Designing a minibinder for a flagellar basal body rod protein

How does a small protein grip a surface that is both greasy and negatively charged? This helical site on a flagellar basal body rod protein sets leucine, methionine and aromatic side chains beside a run of acidic ones. A binder has to cover the nonpolar surface while leaving the acids access to water or polar partners.

Target sequence: MSISGILNTATSGMLAQQVRVSNVASNIANADTPGYRRLNTDLSADGAGVTATTARSTQEPVTPDVSNVDPLQEMTEMIGAHQAFAANAKVFEAGADMWDMLMSIKRD

Starting binder, 66 residues: VSEAERRFTADELRRLRRIRRRAAANPDPEARRQVSSLLRLVNIFKDQGMRKATPAAIRRMESILQ

Modelled complex:
Amino acid sequence: MSISGILNTATSGMLAQQVRVSNVASNIANADTPGYRRLNTDLSADGAGVTATTARSTQEPVTPDVSNVDPLQEMTEMIGAHQAFAANAKVFEAGADMWDMLMSIKRD
Amino acid sequence: VSEAERRFTADELRRLRRIRRRAAANPDPEARRQVSSLLRLVNIFKDQGMRKATPAAIRRMESILQ
Repeated sequence: MSISGILNTATSGMLAQQVRVSNVASNIANADTPGYRRLNTDLSADGAGVTATTARSTQEPVTPDVSNVDPLQEMTEMIGAHQAFAANAKVFEAGADMWDMLMSIKRD
Repeated sequence: VSEAERRFTADELRRLRRIRRRAAANPDPEARRQVSSLLRLVNIFKDQGMRKATPAAIRRMESILQ
């Protein structure tokens, strides 16, 4: 994998995790909304990167006066999304450092 | 972390304005997509205090557009 490929993969991973964060935030905000069905975030490989897709759950809430959101599970998802974002950001920083080193050599 | 600490420096703003102009004029759709993605992330990096990632993203965008 090239340095450019590393940078592109980390970039797509960070954007995908931000979609996940946004969907989790919406689910938490609507956990008490009657009949609300949670937003699912589906992550898939797309060439060298990751694509996030948002889809409304097809599962019905247990009763019509609640949502199908479990706020504790959503907070766990939020923590995981933040951790995945940070991991991709570290890969991006490392790849950018390697790129800077390569460009410094080539300029001479 | 204050509001002022999350602002871009004058140098960063100048470079980001140039990047946006050059990306809009760039004929390569892949280059435009990559720069658009990094521009979104740069705002997030500043919001989250990721000081090393911001200059790395600016340099990467400049390299894409050279």

At the start, the binder's third helix lies against target T11, M14, L15, Q18, F85 and F92, and its fourth meets target L7, F92, E93, W99 and D100. All structures and binding effects described here are computed predictions, not experimental findings. Every swap is in the binder, and each variant is built on and compared with the current lead, initially the starting design.

1. How does R60->W change affinity for the target? It probably lowers it sharply. Binder R60, in the fourth helix, rests against target L7. Tryptophan keeps that contact and adds target S4 and W99, while binder F45 shifts from target F85 to F92. The large ring may gain its contacts at the cost of packing elsewhere.

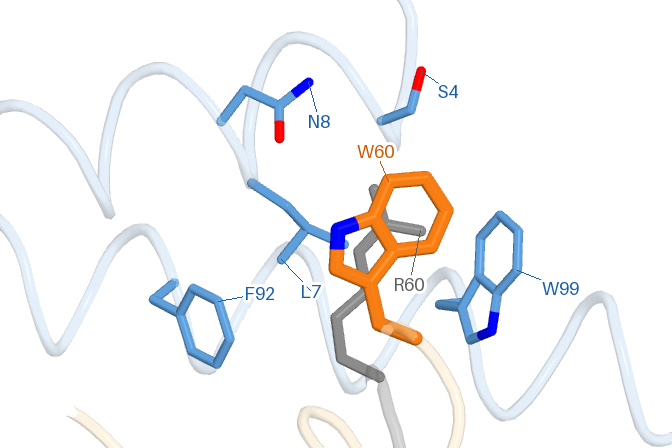
R60->W is shown near target S4, L7 and W99, with the old side chain gray, the new one orange and target residues blue. In every panel, a dashed line is a polar contact in that particular model; a bond that most other predictions lack is treated as absent in the text.

2. What is the expected effect of A56->D on binding? It is expected to enhance it, and this variant becomes the current lead. The fourth-helix alanine touches target F92, whereas aspartate meets target A96, close to the acidic D97 and D100. Binder M50 also loses contact with target F85 and A89. Like charges and lost packing would normally hurt, so the contacts do not explain the gain.

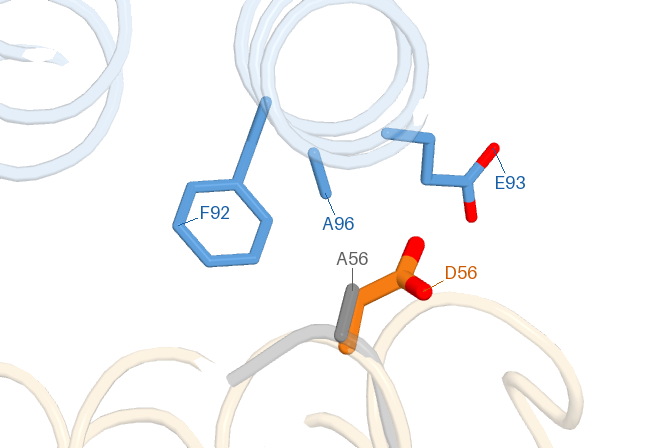
A56->D is shown with target F92, E93 and A96.

3. Is the A4->S + R60->F variant a stronger binder? No, it is predicted to be much weaker. Binder A4, in the first helix, has no lasting target contact, while binder R60 touches target L7. The variant cannot be placed reliably on the target. Position 60 is the likelier cause, but the pair does not isolate it.

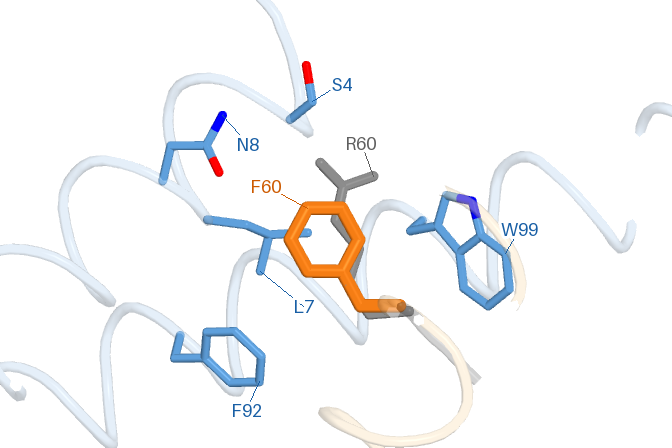
R60->F is shown with target L7, F92 and W99.

4. Is D11->E + A57->T worth pursuing for binding? No, its modelled binding is far worse, with no dependable bound arrangement. Binder D11, in the second helix, makes no steady contact, whereas binder A57, in the fourth, sets its methyl group against target F92. Suspicion falls on the threonine, although either swap could contribute.

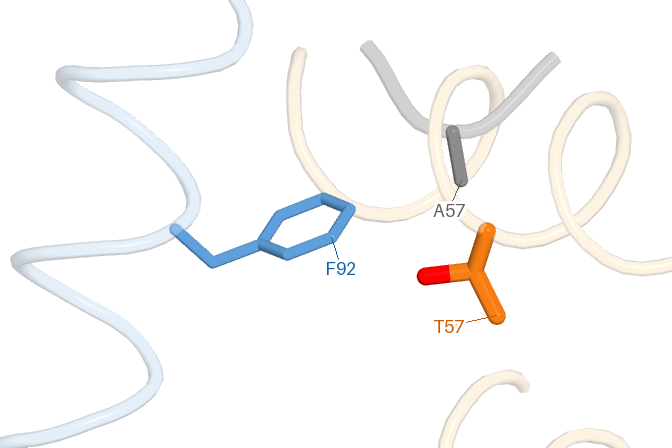
A57->T is shown beside target F92.

5. Does Q48->A + A53->G strengthen the binder's hold? No, predicted binding gets much weaker, and the binder's placement becomes uncertain. Binder Q48, in the third helix, only grazes target F85. Binder A53, in the fourth, nestles against target E93 and hydrogen-bonds to it through the backbone, so it seems to have more to lose.

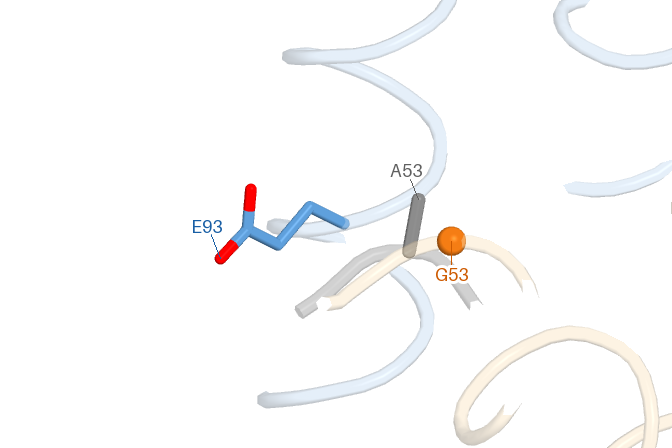
A53->G is shown beside target E93.

6. The A57->T variant and the current lead bind about equally: true or false? False, the variant is predicted to bind far worse. This swap alone is enough to leave no convincing complex. Threonine branches close to the backbone and carries a hydroxyl, so it probably fits poorly where alanine meets the ring of target F92.

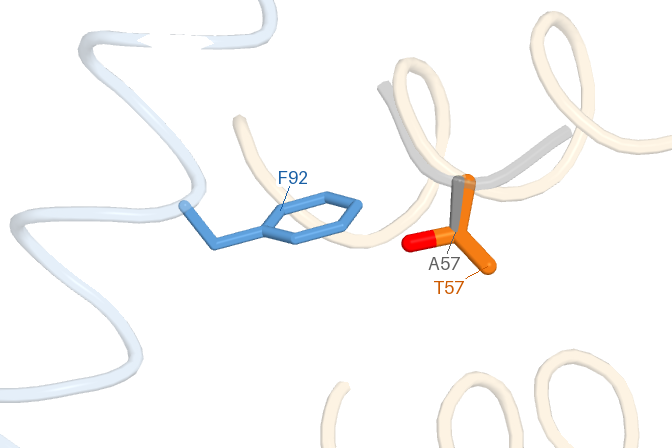
The single swap A57->T is shown with target F92.

7. How does P29->R + A57->T change affinity? It probably lowers it greatly, and again no reliable complex emerges. Binder P29, in the third helix, has no regular partner on the target. An arginine there evidently cannot make up for disturbing the alanine that lies on target F92.

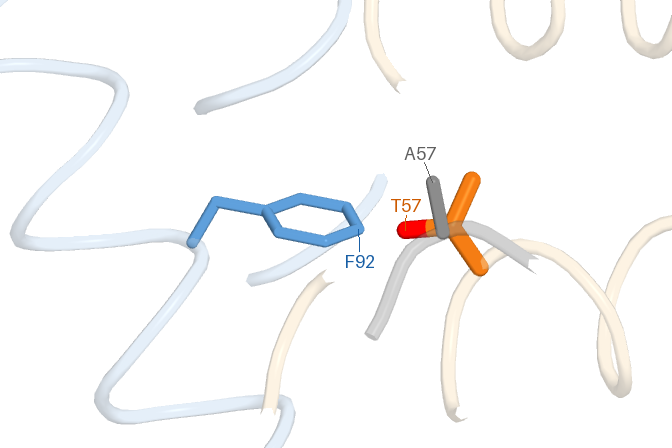
A57->T is shown next to target F92.

8. What effect should we expect from R59->N + R60->Y? Binding is expected to stay about the same, so the current lead is kept. Asparagine gives up the salt bridge from binder R59 to target D100, while tyrosine retains target L7 and adds W99. Binder Q34 gains a hydrogen bond to target N8, and binder M50 returns to target F85 and A89. These gains may offset the lost charge pair, though the two swaps cannot be judged separately.

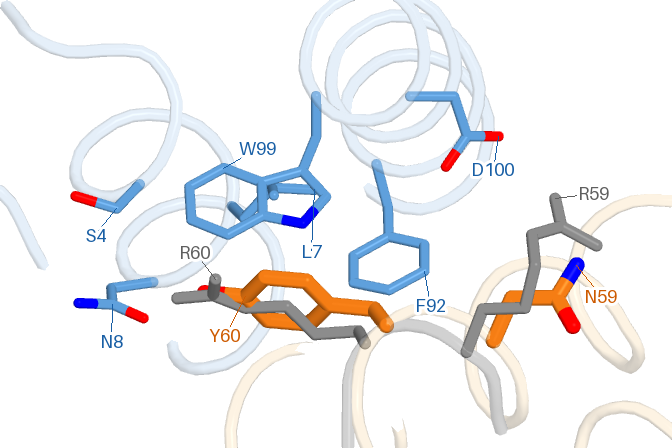
R59->N + R60->Y is shown with target L7, N8, W99 and D100.

9. Does I44->V make a stronger binder? No, the prediction is a much weaker one. In the third helix, both side chains touch target Q18 and F85, so the contacts alone do not account for the drop. Valine is one carbon smaller and may fill the same space less snugly.

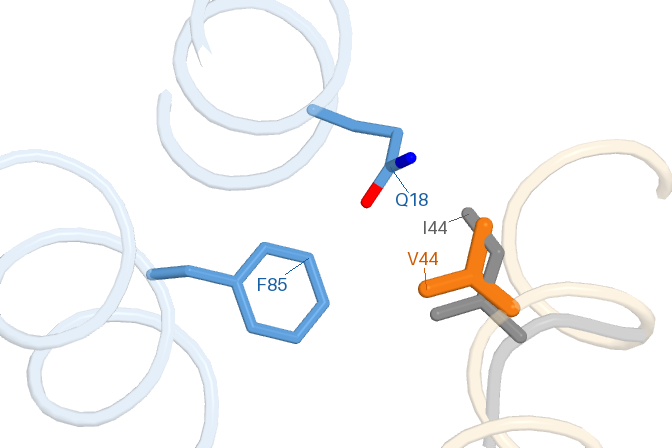
I44->V is shown with target Q18 and F85.

10. Is F45->V + K52->R worth taking further? No, it is computed to bind far worse, without a trustworthy position on the target. Binder F45, in the third helix, lies against target M14 and F85. Binder K52, in the fourth, touches target E93 and forms a salt bridge with D97. Arginine keeps the charge while valine removes the ring, making the latter the more suspect swap.

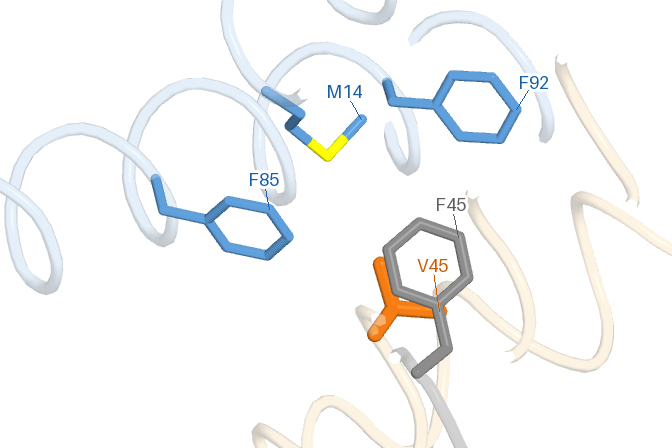
F45->V is shown with target M14, F85 and F92.

11. Does A53->G alone tighten the hold on the target? No, modelled binding weakens greatly, and no clear bound position remains. Glycine could still make a backbone hydrogen bond to target E93, but it lacks alanine's methyl group and tends to loosen helices. Either difference could undermine this contact.

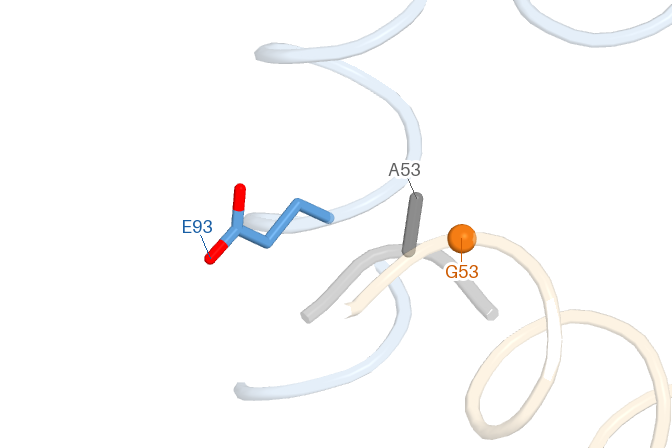
The single swap A53->G is shown with target E93.

12. Is it true that A53->Y + A57->F binds about as well as the current lead? No, it is predicted to bind far worse, with no settled placement. The two binder alanines sit a helical turn apart, against target E93 and F92 respectively. Large rings there probably keep the fourth helix from approaching closely, though neither swap is tested alone.

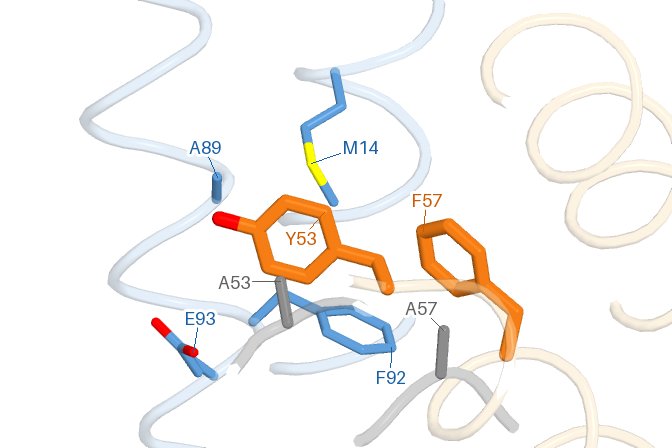
A53->Y + A57->F is shown with target M14, A89, F92 and E93.

13. What does F45->V alone do to affinity? It probably lowers it steeply. Even with binder K52 intact, the complex cannot be modelled with confidence. Valine is nonpolar too, but it likely lacks the reach and broad face that phenylalanine offers target M14 and F85.

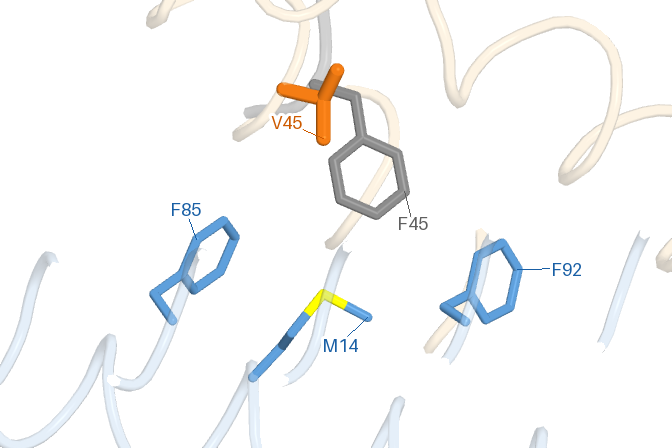
F45->V is shown near target M14, F85 and F92, with the variant laid onto the earlier design's pose.

14. In short, what is D56->I expected to do to binding? It is expected to diminish it greatly. Isoleucine keeps the contact with target A96, adds F92 and removes a negative charge near target D97 and D100, all of which looks attractive. However, binder A53 stops packing against target E93. The branched side chain may nudge the helix out of place, although the contacts leave the cause uncertain.

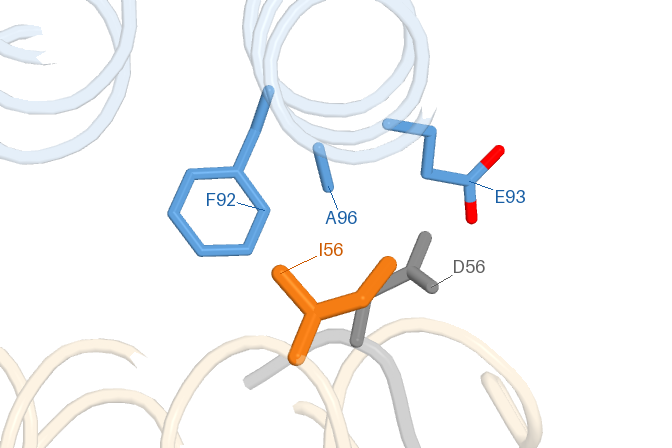
D56->I is shown with target F92, E93 and A96.

15. Is A53->G + R60->F a stronger binder? No, it is computed to be far weaker and has no reliable docked position. The swaps alter the residues that meet target E93 and L7. Because the glycine is already damaging alone, we learn little about the phenylalanine except that it brings no rescue.

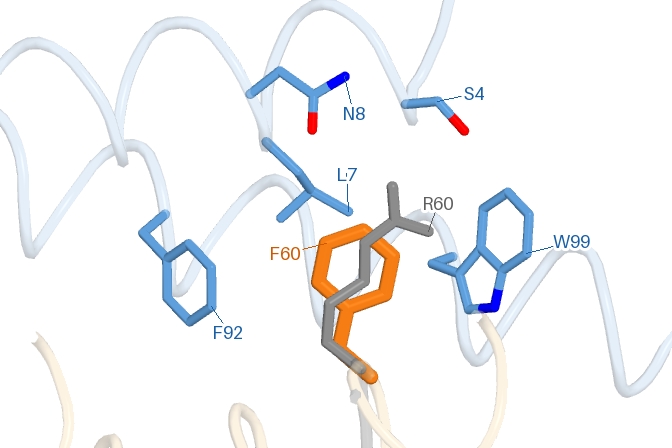
R60->F is shown near target L7, F92 and W99, with the variant superimposed on the earlier design's pose.

16. Does L41->T deserve pursuing? No, predicted binding is far worse, and the binder's position becomes unclear. Binder L41 reaches from the third helix into a patch formed by target T11, M14, L15 and F85. The shorter, more polar threonine probably leaves this largely greasy surface poorly covered.

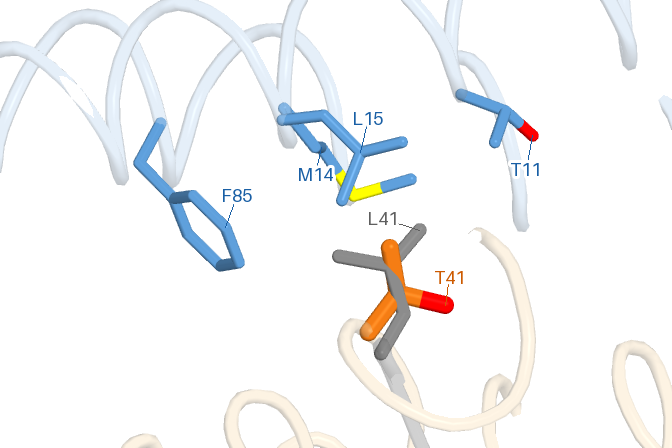
L41->T is shown with target T11, M14, L15 and F85.

17. Does A53->R + R60->V strengthen the grip? No, binding is expected to get much weaker, with no well-defined complex. A positive charge near target E93 sounds helpful, but arginine may be too large for the space alanine occupies. Valine may also be too short to reach target L7, and the pair cannot separate these possibilities.

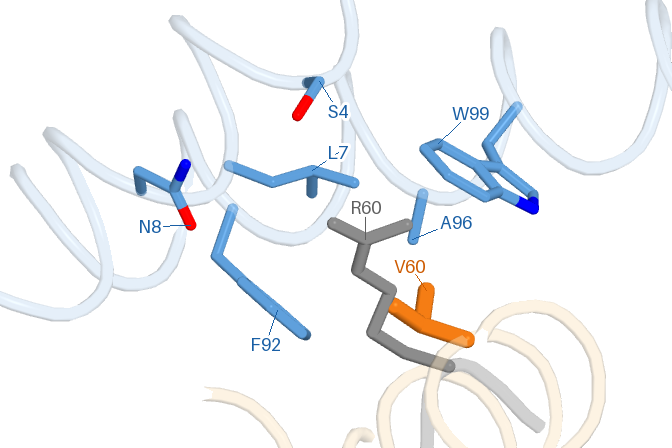
R60->V is shown with target L7, F92, A96 and W99.

18. A4->S + R32->Q binds about as well as the current lead: true or false? False, it is predicted to bind better, and both swaps are carried forward. Neither binder position, in the first and third helices respectively, makes steady target contact before or after. The contacts therefore offer no explanation, and neither swap can take the credit alone.

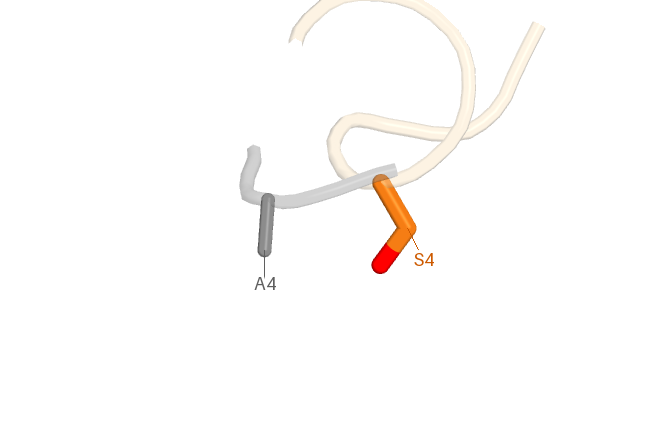
A4->S is shown, with no target residue close enough to be drawn.

The best design overall carries A4->S + R32->Q + A56->D. It is predicted to bind far better than the starting design, and its interface is modelled with confidence.

Final sequence: VSESERRFTADELRRLRRIRRRAAANPDPEAQRQVSSLLRLVNIFKDQGMRKATPDAIRRMESILQ

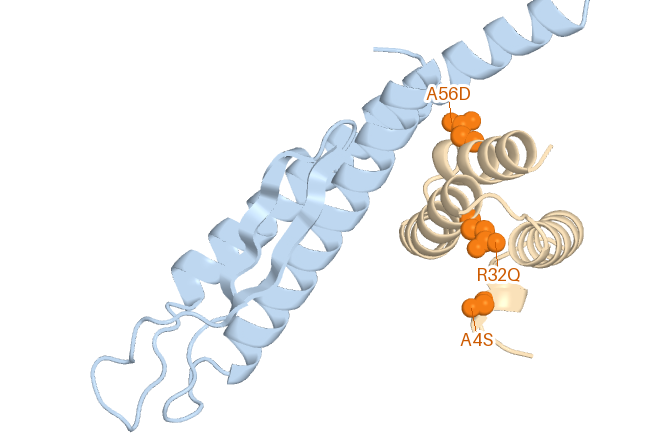
The final complex is shown with the target pale blue, the binder pale orange and the side chains that differ from the start as orange spheres.

So what does this target want? On the binder's third helix, the predictions favor substantial nonpolar side chains: L41, I44 and F45 together cover target T11, M14, L15, Q18 and F85, and the smaller replacement tried at each is costly. Binder L38 and R40 add packing but remain untested.

On the fourth helix, they favor alanine at 53 and 57, against target E93 and F92, and aspartate over alanine or isoleucine at 56, where it touches target F92 and A96 in the final design. Binder K52 and R59 pair with target D97 and D100, binder S63 hydrogen-bonds to target W99, and binder R60 covers target L7, with R59->N + R60->Y a roughly equal alternative. The predictions argue against glycine at 53, threonine at 57, large rings at both together and tryptophan at 60. Added nonpolar contact does not by itself mean better predicted binding here.